# Nanobody design against a Sel1 repeat protein

The target is a Sel1 repeat family protein from a Nitrosomonadaceae bacterium, or possibly one domain of it.

Target sequence: MNNESDDFIDDLKYALDAWIREDYKTAYKVLLPLAEQEDTGAQFLIGLMYSSGLGVSQDIKTAFKWFRLAADQGDPDAQYVLGVSYDWGETVPKGCLGEGVPKDYKEALKWYRLSAEQGFAEAQYNLGVLHYHGRGVLQDHEEAAKWWKLAAEQKLEIAQWNLEMMHENSLN

Starting nanobody: QVQLQESGGGLVQAGGSLRLSCVASGRSVSAFIMVWFRQAPGKERKFVAAIWGGRTLYAESVKGRFTISRDNAKNTVHLQMNSLKPEDTAVYYCHSIDNETAEQYWGKGTQVTVSS

Structure prediction before any mutation:
Amino acid sequence: MNNESDDFIDDLKYALDAWIREDYKTAYKVLLPLAEQEDTGAQFLIGLMYSSGLGVSQDIKTAFKWFRLAADQGDPDAQYVLGVSYDWGETVPKGCLGEGVPKDYKEALKWYRLSAEQGFAEAQYNLGVLHYHGRGVLQDHEEAAKWWKLAAEQKLEIAQWNLEMMHENSLN
Amino acid sequence: QVQLQESGGGLVQAGGSLRLSCVASGRSVSAFIMVWFRQAPGKERKFVAAIWGGRTLYAESVKGRFTISRDNAKNTVHLQMNSLKPEDTAVYYCHSIDNETAEQYWGKGTQVTVSS
Repeated sequence: MNNESDDFIDDLKYALDAWIREDYKTAYKVLLPLAEQEDTGAQFLIGLMYSSGLGVSQDIKTAFKWFRLAADQGDPDAQYVLGVSYDWGETVPKGCLGEGVPKDYKEALKWYRLSAEQGFAEAQYNLGVLHYHGRGVLQDHEEAAKWWKLAAEQKLEIAQWNLEMMHENSLN
Repeated sequence: QVQLQESGGGLVQAGGSLRLSCVASGRSVSAFIMVWFRQAPGKERKFVAAIWGGRTLYAESVKGRFTISRDNAKNTVHLQMNSLKPEDTAVYYCHSIDNETAEQYWGKGTQVTVSS
């Protein structure tokens, strides 16, 4: 590398290429200093490496710390992962997202909403589910339908299915 | 079941343009880190472009000529390829990394042939 400003951008490309070739040790070595310098993409990828045991031993609690850093910076992928972690919580098996995290529907709602407002379809869907069943919030089928319509507009089939079932039920 | 399907490849003269599409099913494209690779016959697979979290990355050989974009409404990632060169001839693969599970998925590829 002959230029320091290009090293940062080139390092992300190099790490992703190493990742896809399953050279996870190399990917980790390149990504970690970028994540420590608060690059949100690198923070998310390091989190994913820890959650899945890629290039490091699996460690869901360490993964959560990295995802939280990226989520606090507004990364919608990380915000969705935090939502899932609080939605499922400590009821999940070891080695799954949510391990060591107390189930907390109010936290799940918060993180899902942040991600959903950025257009993340899976977060829109799960936010709708929480409203539909009144988990951490007063039950509200109209609010659920609002979020499911947004997810369905992005071709998330389960959201479209739920909207159709709600419509059929309301006609009865 | 996550499935990726590329389309939009073909034969084009040098200097021309193509628009590749990768349609995902089973999961929203917003749930993925989406990557385009290309592989010429007998060569290694090479990174072309990636999109996640509102960020885009490009291989130096395509920067300024190719644009990756996401259309969440159609659950599709596009690669707009302008100013095509014979060295861009390859099978282009859509690849995804699930942002929750880290599972990797590949499309079947679409052939791009750029004639001189």

The site is mostly helical. It presents hydrophobic side chains, including Leu12, Ile20, Phe44, Leu45, Leu48 and Phe120, alongside charged Lys13, Asp77 and Glu122. Both chains are numbered sequentially, without an antibody scheme, and every change is in the binder. All structures are modeled, so each binding effect is a prediction rather than a measurement.

## 1. Ser28Lys and Arg55Gly

In CDR1, the Ser28 backbone hydrogen-bonds to target Glu122; in CDR2, Arg55 forms a salt bridge with target Asp39. Changing both is predicted to be deleterious. No reliable binding geometry emerges, so the removed salt bridge is only a possible cause.

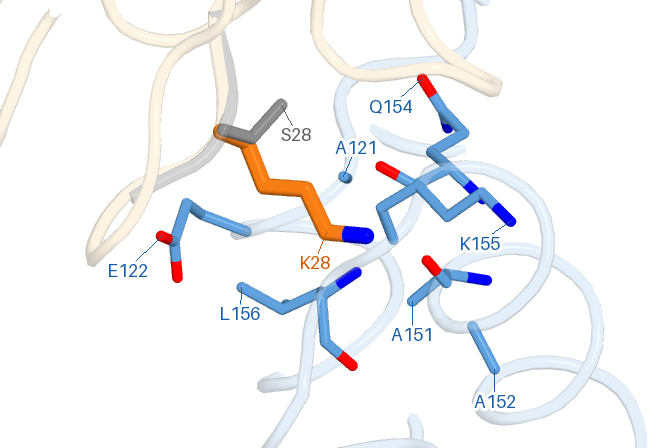
Ser28Lys overlaid on the earlier pose near target Glu122 and Lys155, with the old side chain gray, the new orange and the target blue. These views use one predicted model apiece and draw its polar contacts as dashes; some don't hold up in repeat predictions, and the text doesn't count them.

## 2. Arg27Trp and Ser28Phe

Both original residues engage target Glu122, Arg27 through a salt bridge. The aromatic pair is predicted to destabilize the complex. Its placement is uncertain, but neither ring can replace arginine's positive charge.

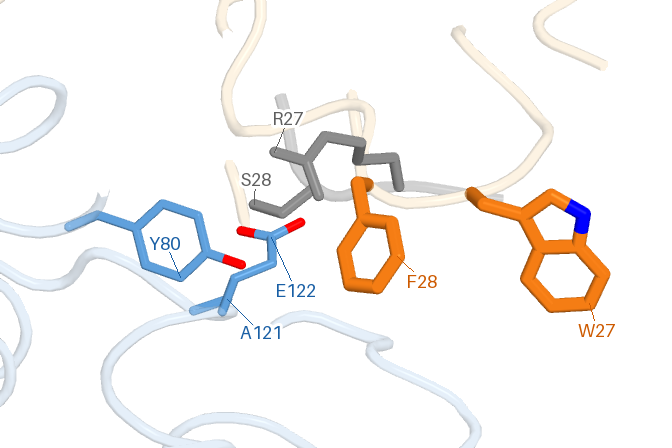
Arg27Trp and Ser28Phe with target Tyr80, Ala121 and Glu122.

## 3. Ser28Tyr and Val35Ser

Ser28 bonds to target Glu122, while Val35 grazes target Leu16. The predicted effect is neutral, and the starting sequence remains the working design. Tyr28 packs against target Ala121, Glu122 and Leu156, but binder Ser30 and Asn72 lose hydrogen bonds, perhaps canceling the gain.

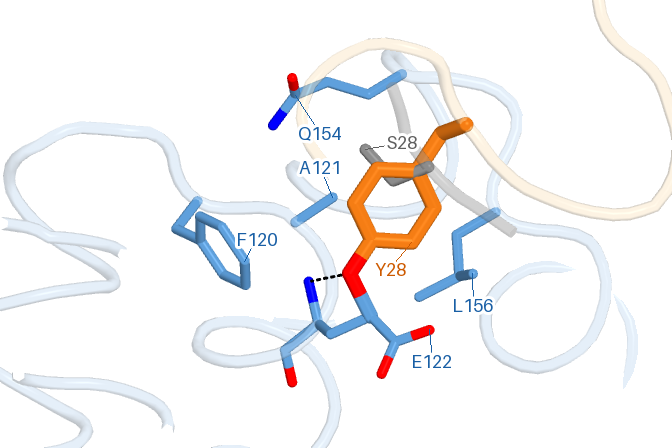
Ser28Tyr with target Ala121, Glu122 and Leu156.

## 4. Asn99Val

Asn99 in CDR3 lies against target Phe44 and hydrogen-bonds to Asp77. Valine is predicted to be strongly beneficial and enters the working design. It gives up the hydrogen bond, keeps both neighbors and adds target Phe120. This aromatic setting probably suits a compact hydrophobic group better than an amide.

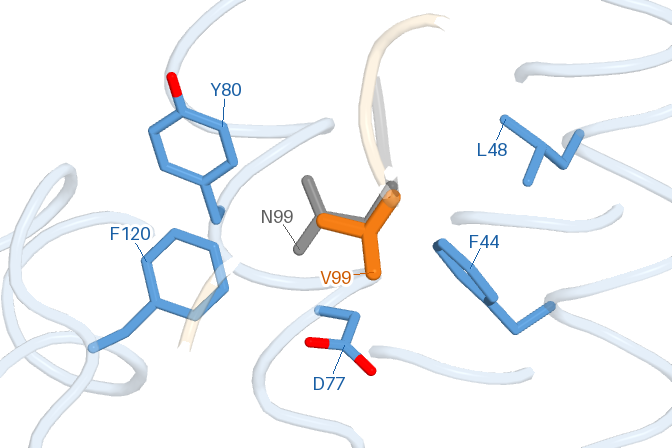
Asn99Val with target Phe44, Asp77 and Phe120.

## 5. Ser28Asp and Leu57Tyr

Ser28 now only brushes the target around Glu122, while Leu57 in CDR2 rests on target Leu12 and Lys13. The variant is predicted to destabilize the complex greatly. Asp28 puts negative charge beside Glu122, and Tyr57 loses the Lys13 packing; either could be responsible.

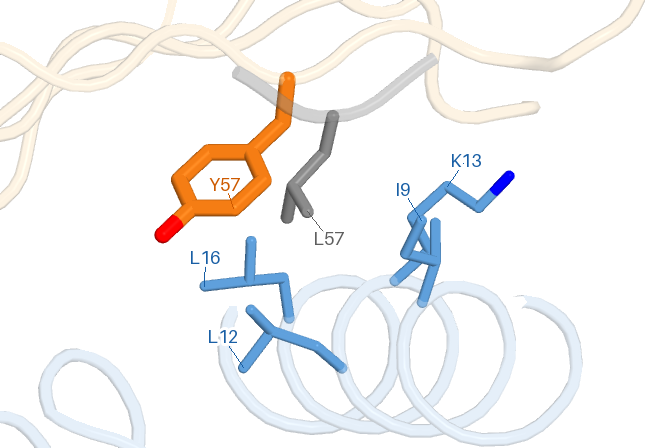
Leu57Tyr with target Leu12 and Lys13.

## 6. Ser28Ala, Ser30Asn, Arg55Leu and Leu57Ile

Ser28 lies near target Glu122, and Ser30 touches target Phe120 and bonds to the Ala121 backbone. Arg55 now bonds to target Thr40, while Leu57 covers target Leu12 and Lys13. Together the changes are predicted to be strongly deleterious. Without a dependable model of the complex, the cause remains open.

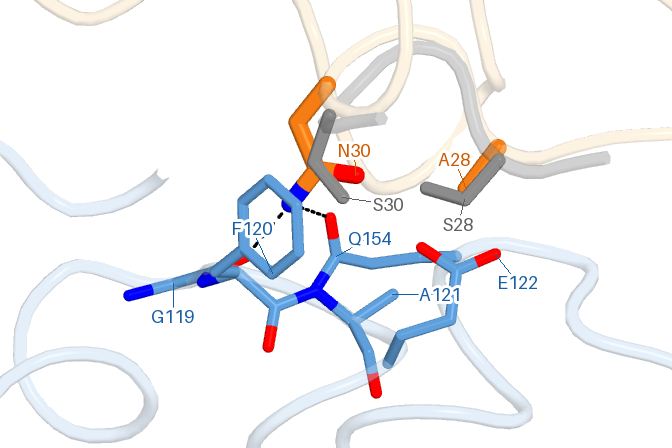
Ser30Asn and Ser28Ala with target Phe120, Ala121 and Glu122.

## 7. Ser28Thr, Gly54Leu, Arg55Asn and Glu100Leu

Ser28 and Gly54 make little contact, whereas Arg55 and Glu100 hydrogen-bond to target Thr40 and Tyr80, respectively. This combination is predicted to stabilize the complex, and all four changes carry forward.

Thr28 bonds to target Glu122 through backbone and side chain and packs against Ala121 and Leu156. Binder Leu54 covers target Asp75 and Pro76, and the adjacent Gly53 backbone bonds to target Asp77. Asn55 and Leu100 touch only lightly, suggesting that the gain comes from positions 28 and 54, though neither is isolated.

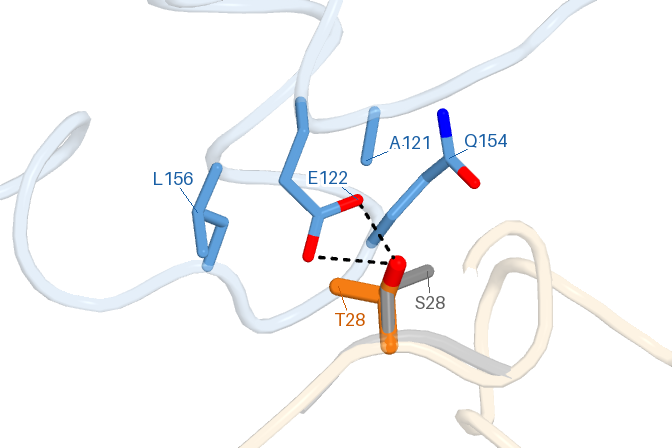
Ser28Thr with target Ala121, Glu122 and Leu156.

## 8. Val35Pro

Val35 now sits against target Ile20. Proline is predicted to be deleterious here. It keeps that contact, but binder Ala31 leaves target Phe120, possibly because proline distorts the strand supporting CDR1.

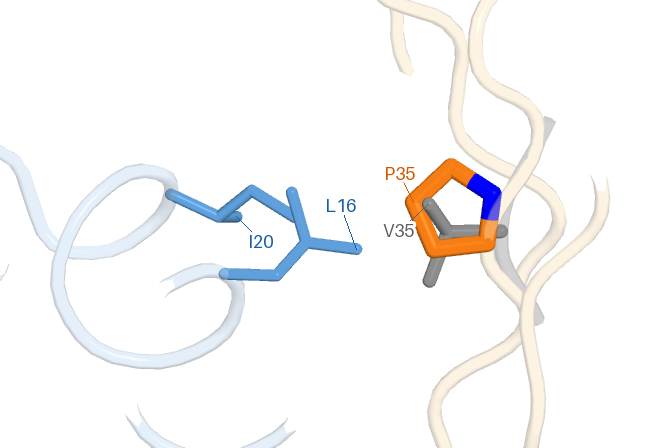
Val35Pro with target Leu16 and Ile20.

## 9. Ala31Leu and Ala102Gln

These alanines contact target Phe120 and Leu48, respectively. A large destabilization is predicted. Leu31 additionally reaches target Glu122, Gln102 shifts to target Leu54, and Glu122 loses its bonds to binder Arg27 and the Thr28 backbone. The extra bulk may displace CDR1.

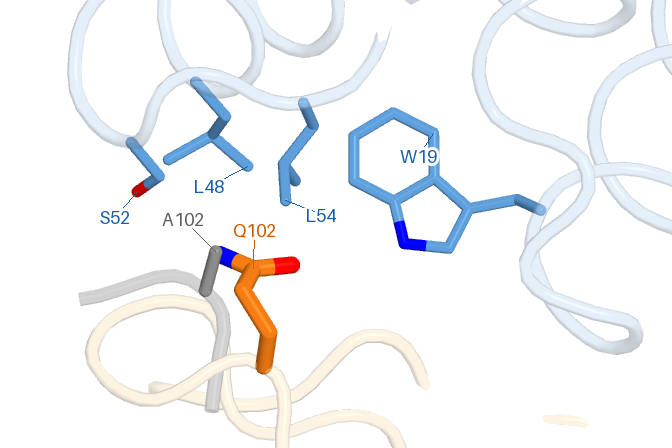
Ala102Gln with target Leu48 and Leu54.

## 10. Ser30Asn, Trp52Phe, Leu54Gly and Val99Tyr

Ser30 bonds to the target Ala121 backbone, and Trp52 spans target Leu12, Leu16, Gly41 and Leu45. Binder Leu54 covers target Asp75 and Pro76, while Val99 meets target Phe44, Asp77 and Phe120. The set is predicted to be strongly deleterious.

Asn30 bonds to target Gln154 instead, Phe52 loses Leu12, and Gly54 has no lasting contact. These losses may outweigh Tyr99's new hydrogen bond to Asp77.

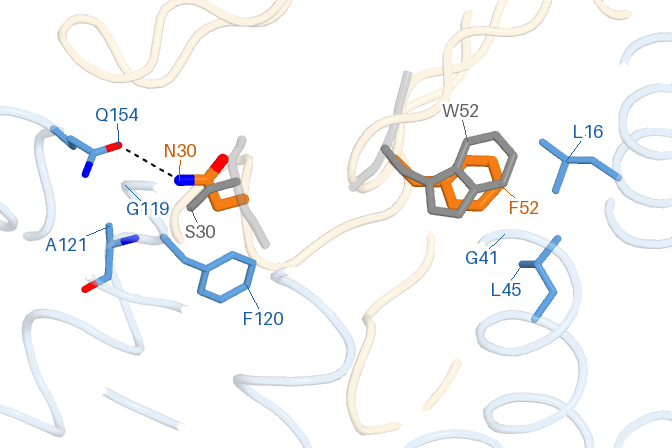
Trp52Phe and Ser30Asn with target Leu45, Phe120 and Gln154.

## 11. Ile97Phe

Ile97 in CDR3 nestles against target Trp19 and Ile20. This single change is predicted to destabilize the complex severely. Phe97 keeps both partners, but the Thr28 backbone bond to target Glu122 and Ala31's packing against target Phe120 disappear. The larger ring may alter how the nanobody sits.

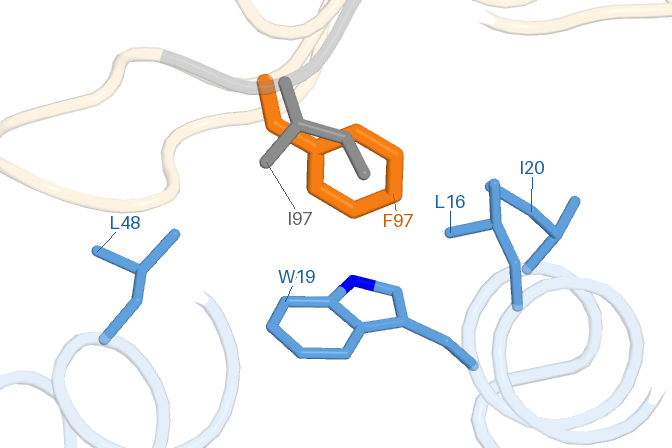
Ile97Phe with target Trp19 and Ile20.

## 12. Leu100Pro

Leu100 only skims target Leu48, Tyr80, Val81 and Val84. The change is predicted to be highly deleterious. No trustworthy pose results, but with so little contact to lose, proline's restriction of the CDR3 backbone is a plausible cause.

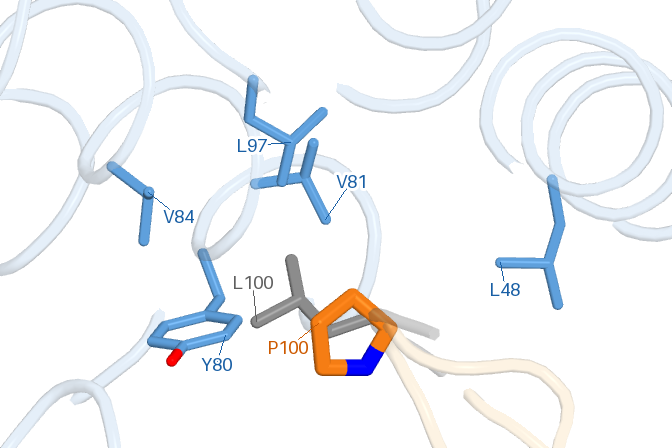
Leu100Pro with target Tyr80, Val81 and Val84.

## 13. Ala102Leu

Ala102 rests on target Leu48. Leucine is predicted to destabilize the complex. It still meets Leu48, but binder Arg27 and Thr28 lose bonds to target Glu122, suggesting that bulk here disturbs the interface farther away.

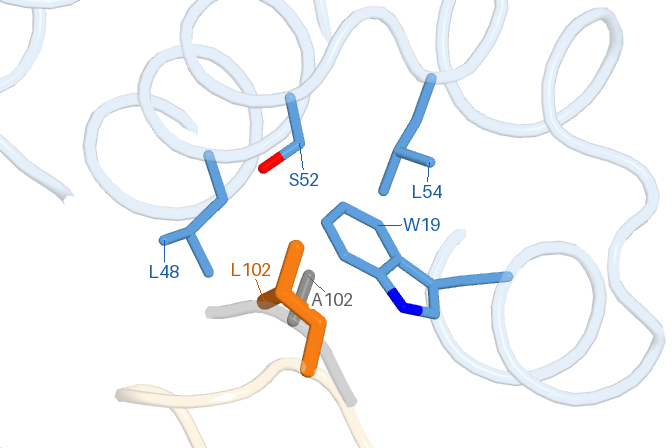
Ala102Leu with target Trp19 and Leu48.

## 14. Leu57Ile

Leu57 contacts target Leu12 and Lys13. Its isomer is predicted to be neutral, and the working design keeps leucine. Ile57 retains both contacts, consistent with its similar size and hydrophobicity.

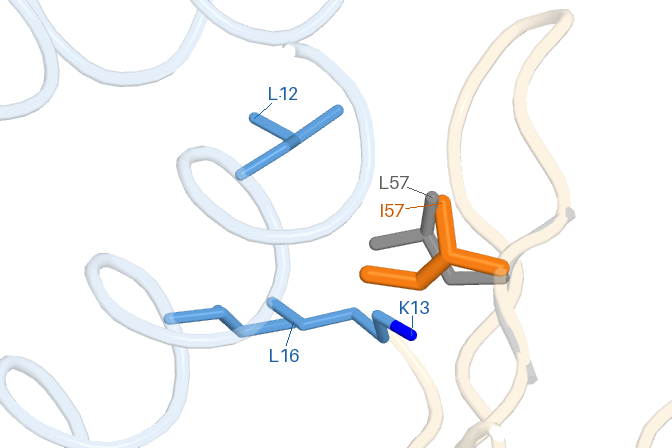
Leu57Ile with target Leu12, Lys13 and Leu16.

## 15. Ser30Thr and Trp52Phe

Ser30 engages target Phe120 and the Ala121 backbone; Trp52 covers target Leu12, Leu16, Gly41 and Leu45. The pair is predicted to be beneficial and joins the working design.

Thr30 preserves serine's interactions, Phe52 keeps only Gly41 and Leu45, and binder Leu54 gains target Gly74. Threonine may stiffen the loop while retaining a hydroxyl, but the contacts do not clearly explain the gain.

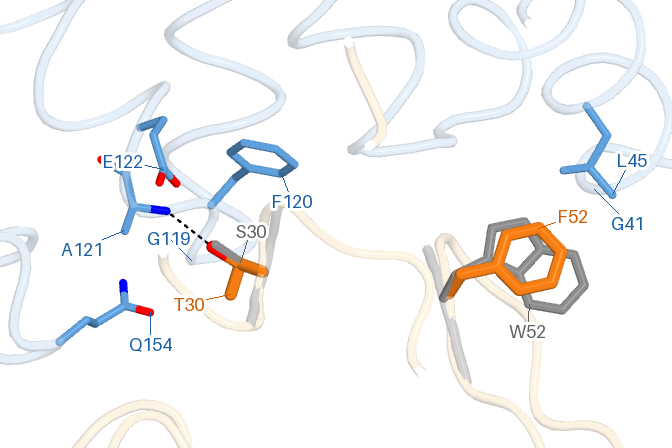
Trp52Phe and Ser30Thr with target Gly41, Leu45, Phe120 and Ala121.

## 16. Phe52Leu, Leu54Lys, Leu57Asn and Val99Thr

In CDR2, Phe52 meets target Gly41 and Leu45, Leu54 covers target Gly74 to Pro76, and Leu57 touches target Leu12 and Lys13. Val99 contacts target Phe44, Asp77, Tyr80 and Phe120. The predicted effect is strongly deleterious.

Leu52 holds its contacts, but Lys54 loses Asp75, Asn57 loses Lys13, and Thr99 loses Tyr80 and Phe120. Reduced nonpolar packing probably contributes.

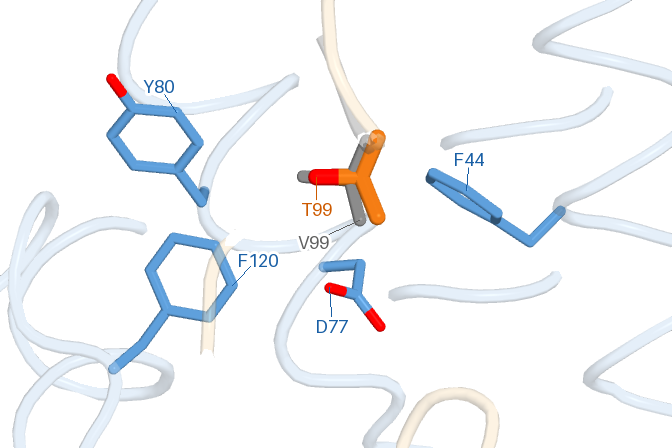
Val99Thr with target Phe44, Asp77, Tyr80 and Phe120.

## 17. Leu57Phe and Ile97Val

Leu57 lies on target Leu12 and Lys13, and Ile97 on target Ile20. These changes are predicted to destabilize the complex markedly. Phe57 keeps only Leu12, and Val97 trades Ile20 for target Trp19, suggesting that shape matters as well as hydrophobicity.

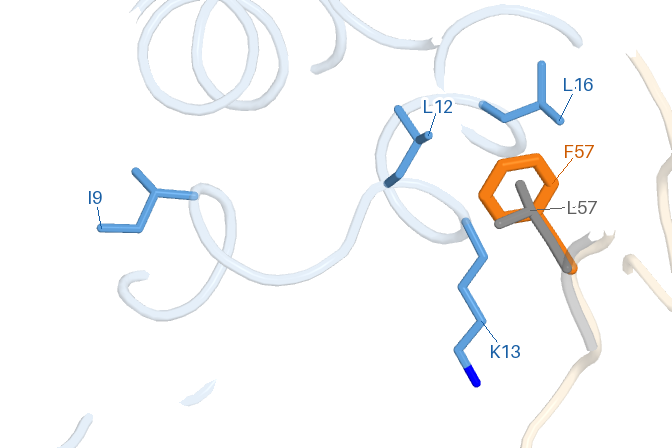
Leu57Phe with target Leu12 and Lys13.

## 18. Ala31Arg, Asn55Leu, Ala59Asp and Ile97Met

Ala31 contacts target Phe120 and Ile97 contacts target Ile20, while Asn55 and Ala59 scarcely reach the target. The variant is predicted to be deleterious. Arg31 leaves Phe120 for a salt bridge with target Glu122, where binder Thr28 loses contacts. Met97 shifts to target Trp19, and Leu55 and Asp59 remain peripheral. The new charge pair apparently fails to offset the losses.

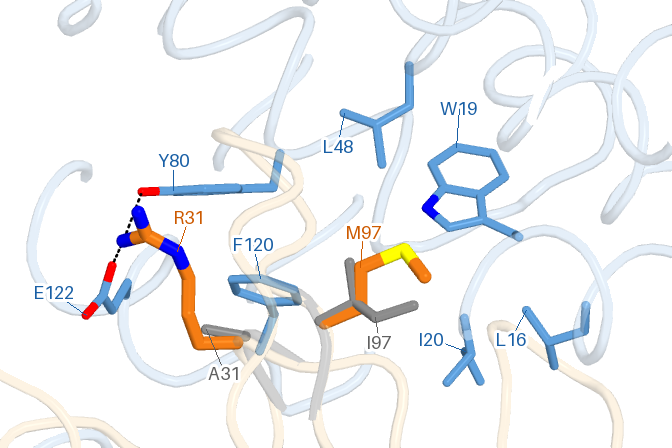
Ile97Met and Ala31Arg with target Trp19, Ile20, Phe120 and Glu122.

## What the target wants from a binder

Variant 15 is the best overall and is predicted to bind far better than the start. It carries Ser28Thr, Ser30Thr, Trp52Phe, Gly54Leu, Arg55Asn, Asn99Val and Glu100Leu.

Final sequence: QVQLQESGGGLVQAGGSLRLSCVASGRTVTAFIMVWFRQAPGKERKFVAAIFGLNTLYAESVKGRFTISRDNAKNTVHLQMNSLKPEDTAVYYCHSIDVLTAEQYWGKGTQVTVSS

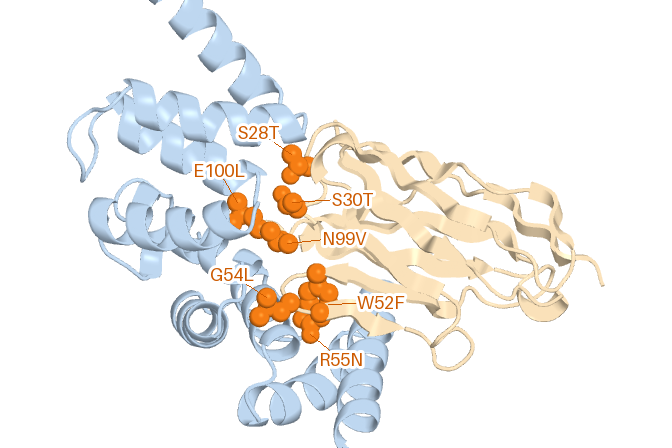
The final complex, with the target pale blue, the binder pale orange and the changed side chains as orange spheres.

The predictions most clearly favor compact, hydrophobic valine at binder position 99, among target Phe44, Tyr80 and Phe120. With support only from combined changes, they also favor threonines at 28 and 30 for hydrogen bonds to target Glu122 and Ala121, phenylalanine at 52 against target Leu45, and leucine at 54 over target Pro76.

Elsewhere they favor keeping the existing fit: leucine or isoleucine at 57 against target Leu12 and Lys13, isoleucine at 97 on target Ile20, and alanine at 102 and probably 31. They argue against proline at 35 or 100, extra bulk at 97 or 102 and, less certainly, negative charge beside target Glu122. Several unfavorable variants keep their local contacts while loosening CDR1 from target Phe120 and Glu122, so that patch deserves a check after any change.